# Interface mutations in a nanobody designed against thioredoxin

The target was thioredoxin from Methanothermobacter thermautotrophicus.

Target sequence: MMKIQIYGTGCANCQMLEKNAREAVKELGIDAEFEKIKEMDQILEAGLTALPGLAVDGELKIMGRVASKEEIKKILS

Starting nanobody sequence, numbered sequentially: QVQLVESGGGVVQPGRSLRLSCAASGFTSSTIYMGWYRQAPGKQRELVASIYIRDGRINYADSVKGRFTISRDNSKNTMYLQMNSLKPEDTAVYYCAKADMTDYTFRAYWGQGTQVTVSS

All structures and effects on binding described here were inferred by computation, and none was measured.

## CDR1, CDR2 and the target segment from Glu39 to Asp41

Binding was evaluated for R54Y with R57S, which together neither helped nor hurt predicted affinity. In the binder's CDR2, Arg57 had formed a salt bridge with target Glu39, which the short, uncharged serine could not maintain. Binder position 54 made no stable contact as either arginine or tyrosine. A new contact between binder Tyr104 and target Cys11 may have offset the lost charge pair. The starting design remained the parent sequence.

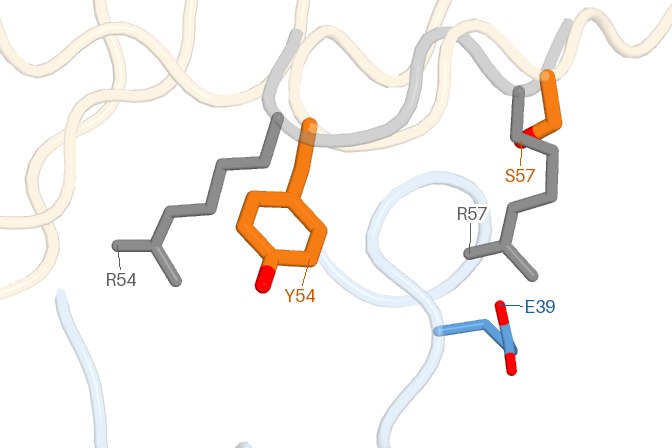
R57S and R54Y are shown with target Glu39, with old side chains in gray, new ones in orange and target residues in blue. The close-ups each come from a single predicted structure, whose polar contacts are dashed; the description keeps to bonds found in a majority of the models.

The I32P and R54D substitutions were jointly neutral with respect to predicted affinity. Binder Ile32, in CDR1, had only grazed target Met40, and proline lost that touch, while position 54 again stayed clear of the target. Binder Tyr52 lost its hydrogen bonds to target Glu39 and the Met40 backbone, and binder Phe106 left Met40. Possibly in compensation, binder Met101 settled against target Thr9, Met40 and Ile43. Neither mutation was kept.

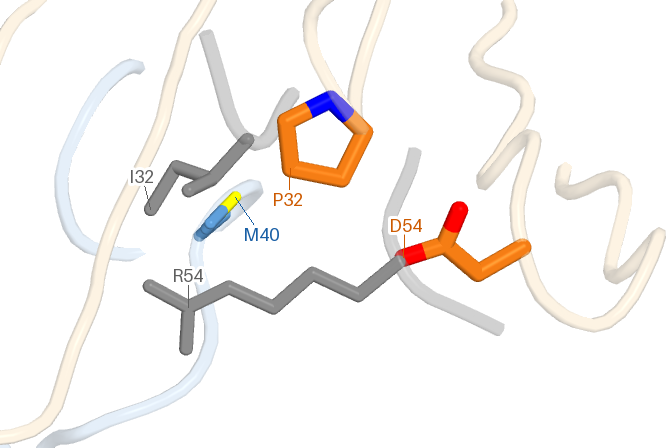
I32P and R54D are shown with target Met40.

Once S30D and R57S were introduced, the nanobody was predicted to bind more weakly. Binder position 30, in CDR1, had no lasting target contact before or after, and Ser57 again gave up the salt bridge to target Glu39. This time hydrogen bonds also disappeared, from binder Tyr52 to target Glu39 and the Met40 backbone, and from binder Asn59 to target Asp41. These wider polar losses may have outweighed a new contact between binder Met101 and target Thr9. The parent sequence was retained.

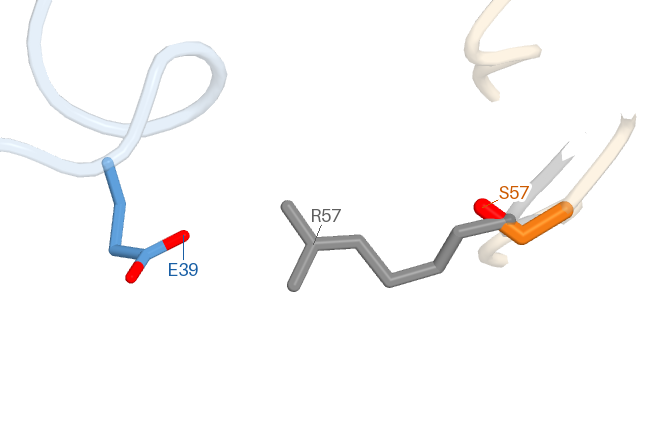
R57S is shown with target Glu39.

Computed affinity following I32M and Y52N turned out lower. Binder Tyr52, in CDR2, had rested on target Met40 and hydrogen-bonded to Glu39 and the backbone of Met40 and Asp41, whereas binder Ile32 only brushed Met40. Asparagine is probably too short to do all that the tyrosine did, but the variant could not be placed reliably on the target, so the cause remained uncertain. It was not carried forward.

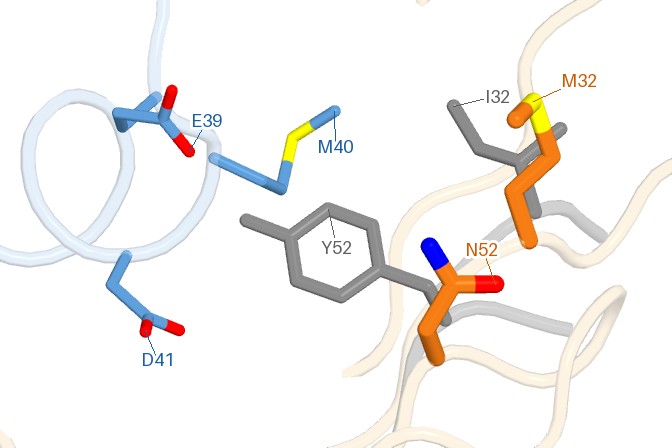
Y52N and I32M are shown with target Glu39, Met40 and Asp41.

The variant carrying Y33N and Y52K, assessed against the target, showed essentially no change in predicted affinity. Binder Tyr33, in CDR1, had lain against target Met40, Asp41 and Leu44 and hydrogen-bonded to Asp41, but asparagine reached only Met40. Binder Lys52 scarcely met target Glu39, and binder Arg57 lost its salt bridge. In exchange, binder Tyr37 gained a hydrogen bond to target Asp41, and binder Leu47 and Phe106 gained packing against target Glu45 and Ile43, respectively. These contacts, or the lysine's positive charge near an acidic surface, may have balanced the losses. The parent sequence was unchanged.

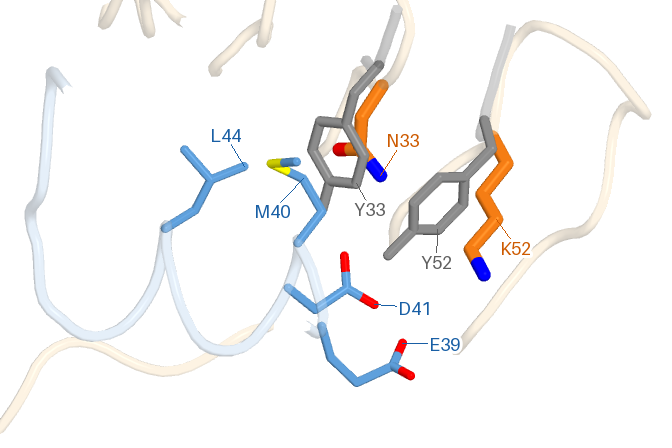
Y33N and Y52K are shown with target Glu39, Met40, Asp41 and Leu44.

Modelled binding after Y33I was slightly stronger. Isoleucine kept contact with target Met40 and Asp41 but gave up the tyrosine's hydrogen bond to Asp41 and its reach to Leu44. Binder Ser50, Ala99 and Phe106 now packed against target Asp41, Leu44 and Ile43, respectively, although binder Ala108 no longer rested on target Thr49. A smaller nonpolar side chain may have let the neighboring residues approach more closely. This variant became the parent sequence.

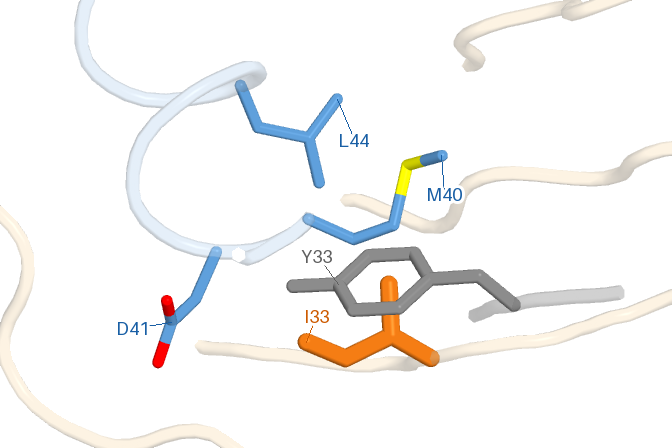
Y33I is shown with target Met40, Asp41 and Leu44.

## CDR3 and the binder residues around target Met40

Binding was evaluated for T105N, which hurt predicted affinity. Neither threonine nor asparagine at this CDR3 position engaged the target consistently. Binder Ala108 gained packing and a backbone hydrogen bond with target Thr49, while binder Ser50 lost both its hydrogen bond and its packing with target Asp41. The effect therefore seemed indirect, perhaps a shift in how the nanobody sat. The parent sequence kept Thr105.

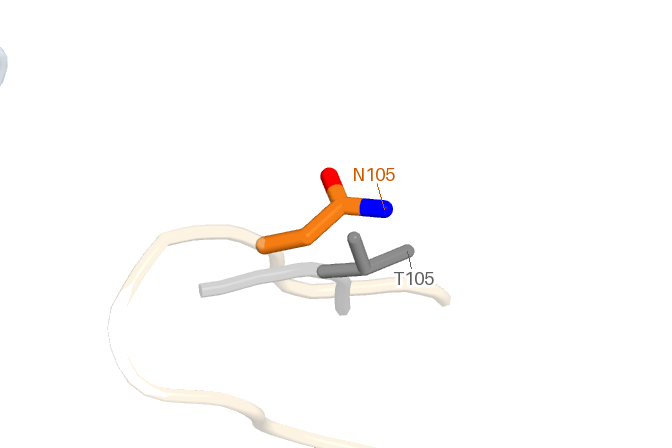
T105N is shown, with no target residue near enough to be drawn.

The I32D and Y52D substitutions greatly reduced predicted affinity. They removed the light touch of binder Ile32 on target Met40 and the ring and hydroxyl with which binder Tyr52 engaged target Glu39 to Asp41. No trustworthy model of the complex emerged, so repulsion between the new carboxylates and this acidic segment was plausible but unconfirmed. The variant was set aside.

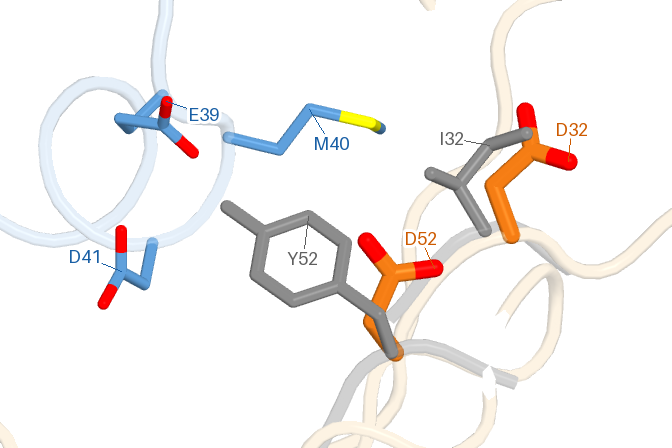
Y52D and I32D are shown with target Glu39, Met40 and Asp41.

With I32W and Y52L introduced, the nanobody became a much weaker binder in the predictions. Its position on the target was again uncertain, and neither mutation was kept. Because no charge was added, repulsion could not be a general explanation for losses at these positions. The leucine side chain cannot make the hydrogen bonds of binder Tyr52, and tryptophan may have been too bulky beside target Met40, but the two effects were not separated.

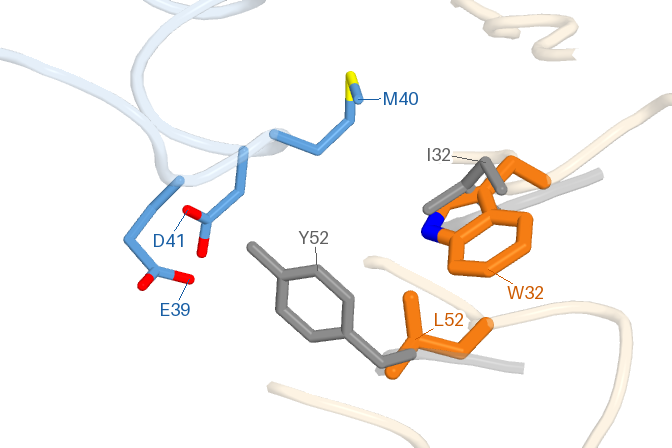
Y52L and I32W are shown with target Glu39, Met40 and Asp41.

Predicted affinity following I33Y and M101E turned out about the same. The restored binder Tyr33 regained its hydrogen bond to target Asp41 and its contact with Leu44. In CDR3, Met101 had only skimmed target Thr9, Met40 and Leu51, whereas glutamate hydrogen-bonded to Thr9. Binder Tyr104 and Ala108 also engaged target Ala12 and Thr49, respectively. These gains were apparently balanced by losses, since binder Tyr37 released the backbone of target Asp41 and the packing that binder Ser50 and Ala99 had acquired with Ile33 disappeared. The parent sequence stayed as it was.

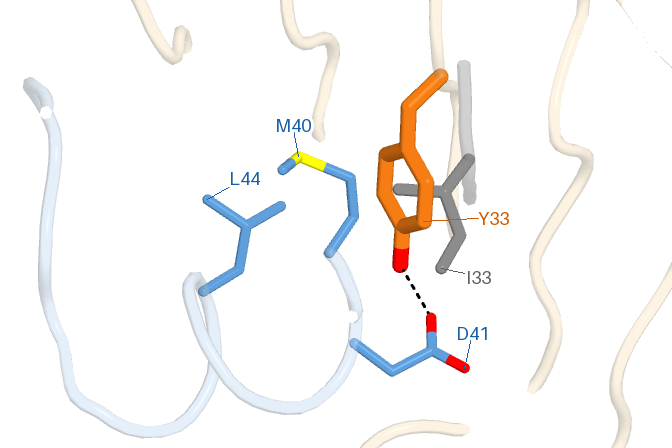
I33Y is shown with target Met40, Asp41 and Leu44.

The variant combining I33V and T105N, assessed against the target, showed a gain in computed affinity. Valine preserved the isoleucine's contacts with target Met40 and Asp41, and binder Asn105 made no persistent contact. Binder Tyr52 added packing and a hydrogen bond with target Asp41, and binder Met101 came to rest on target Met40. Since T105N alone had been unfavorable in the same parent sequence, the comparison pointed to valine, whose smaller size may have allowed a closer fit. Both mutations entered the parent sequence.

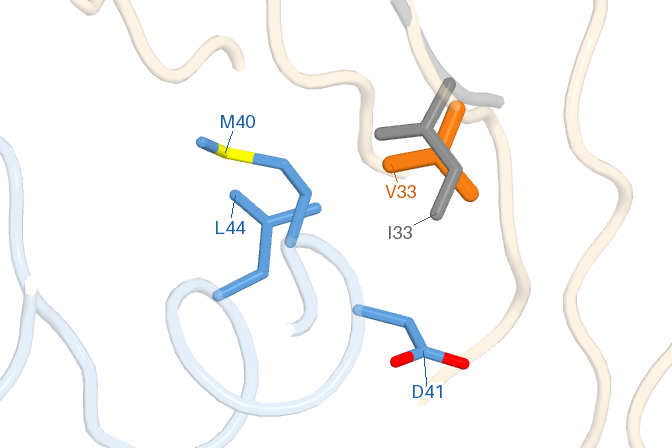
I33V is shown with target Met40, Asp41 and Leu44.

Binding after V33T was predicted to be far weaker. Threonine has nearly the shape of valine, with a hydroxyl replacing a methyl group, yet it held only target Met40 and lost Asp41. Binder Ser50 stopped packing against target Asp41, binder Tyr37 lost its hydrogen bond to that residue's backbone, and binder Ile32 left target Met40. New contacts of binder Tyr52 with target Met40 and binder Ala108 with target Thr49 did not compensate. The close fit seemed to need a nonpolar group here, although asparagine had been tolerated in an earlier background alongside Y52K. Val33 was retained.

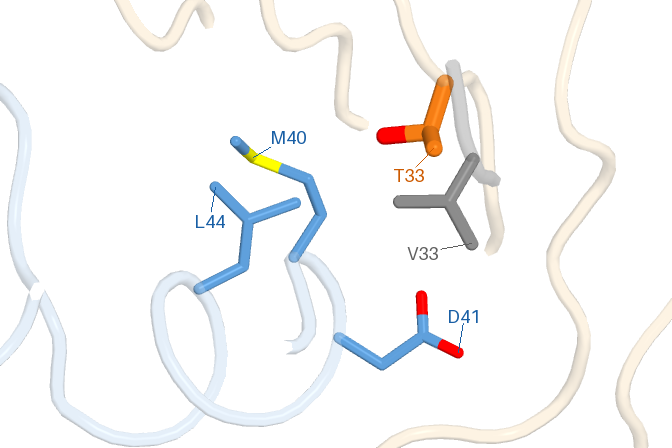
V33T is shown with target Met40, Asp41 and Leu44.

## The CDR2 and CDR3 sides of the interface

Binding was evaluated for R57Y, which severely hurt predicted affinity. Tyrosine abolished the salt bridge to target Glu39 and found no stable partner of its own. Binder Val33 also lost target Met40 and Asp41, and binder Tyr37 moved its hydrogen bond from the backbone of Asp41 to the side chain. Binder Tyr52 and Ala108 gained contacts with target Met40 and Thr49, respectively. Some earlier variants had shed the salt bridge without penalty, so the loss may have reflected the accompanying rearrangement as well as the missing charge. Arg57 stayed in the parent sequence.

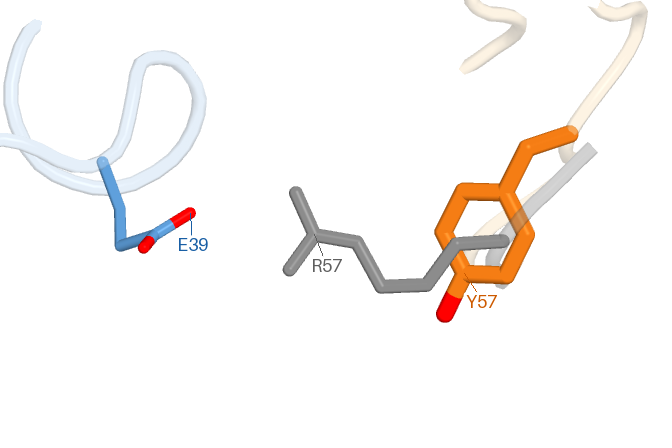
R57Y is shown with target Glu39.

The D55Y and M101E substitutions slightly enhanced predicted affinity. Binder position 55, in CDR2, had no regular target contact in either form, and Glu101 gave up the methionine's packing against target Met40 without replacing it. The new contacts came instead from binder Asn105, which now lay against target Ala50 and Leu51 and hydrogen-bonded to the Leu51 backbone. CDR3 may have repositioned, but neither mutation could be credited alone. Both were carried into the parent sequence.

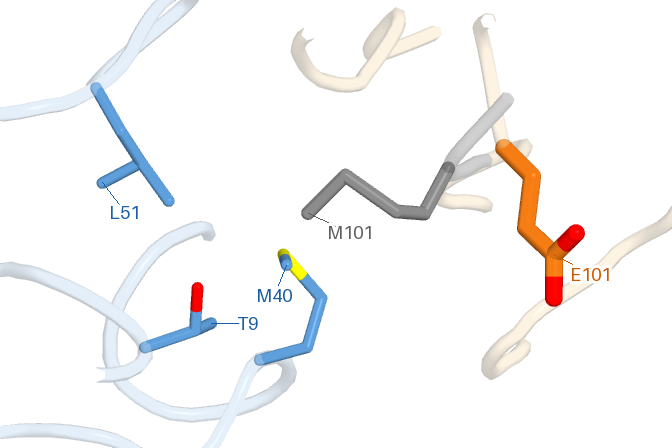
M101E is shown with target Thr9, Met40 and Leu51.

Once A99F and N105F were introduced, the nanobody was expected to bind far more weakly. In CDR3, Ala99 had fitted against target Met40 and Leu44, where a phenyl ring may have had no room. Phenylalanine at binder position 105 also lacked the polar amide of the asparagine that had engaged target Ala50 and Leu51. No dependable bound arrangement was obtained to distinguish these explanations, and the parent sequence was kept.

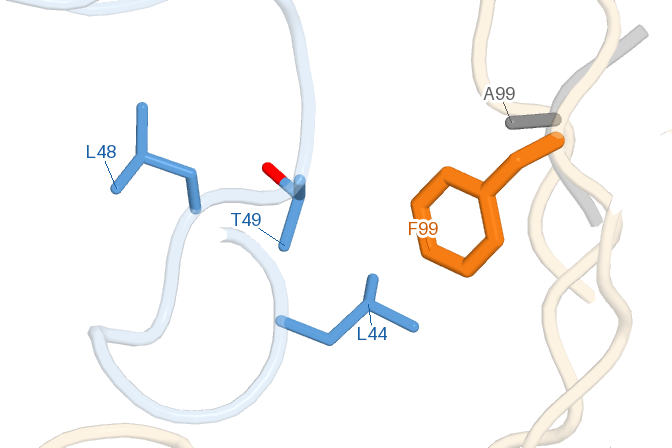
A99F is shown with target Leu44, Leu48 and Thr49, with the old binder superimposed on the new pose.

## The complete interface

The best design carried Y33V, D55Y, M101E and T105N. It was predicted to bind far better than the starting nanobody, and its interface was modelled with moderate confidence.

Final nanobody sequence: QVQLVESGGGVVQPGRSLRLSCAASGFTSSTIVMGWYRQAPGKQRELVASIYIRYGRINYADSVKGRFTISRDNSKNTMYLQMNSLKPEDTAVYYCAKADETDYNFRAYWGQGTQVTVSS

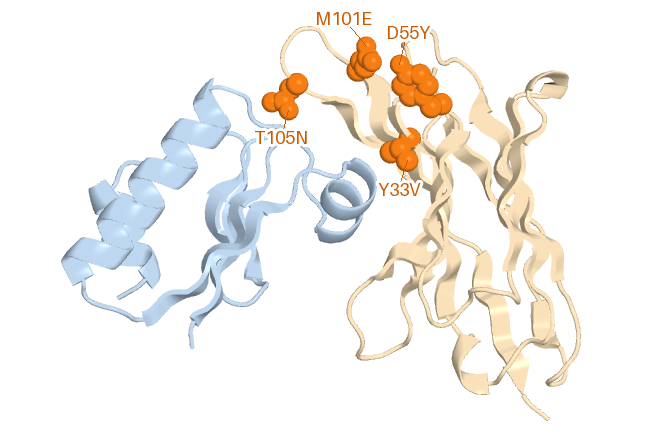
The whole final complex is shown with the target in pale blue, the binder in pale orange and the side chains that differ from the start as orange spheres.

The predictions favored a binder that met the target's acidic residues with hydrogen-bond donors and a positive charge. Binder Ser50, Tyr52 and Asn59 hydrogen-bonded to target Asp41, while framework Tyr37 held its backbone. Binder Tyr52 and Arg57 engaged target Glu39, and the backbone of binder Leu47 bonded to target Glu45.

The target's nonpolar surface was best matched by compact hydrophobic residues, with aromatic ones alongside. Binder Ile32, Val33 and Ala99 covered target Met40, and binder Tyr37, Ala99 and Trp110 covered target Leu44. Binder Phe106 spanned target Met40, Ile43 and the loop from Leu48 to Leu51, where binder Asn105 added a hydrogen bond in the final background. Several of these residues, including Phe106, were never mutated, so their importance rested on modelled contacts alone.

Overall, the predictions favored a small nonpolar side chain at binder position 33, tyrosine at 52 and arginine at 57. They disfavored threonine at 33, tyrosine at 57, the joint replacement of Ile32 and Tyr52, and paired phenylalanines at 99 and 105.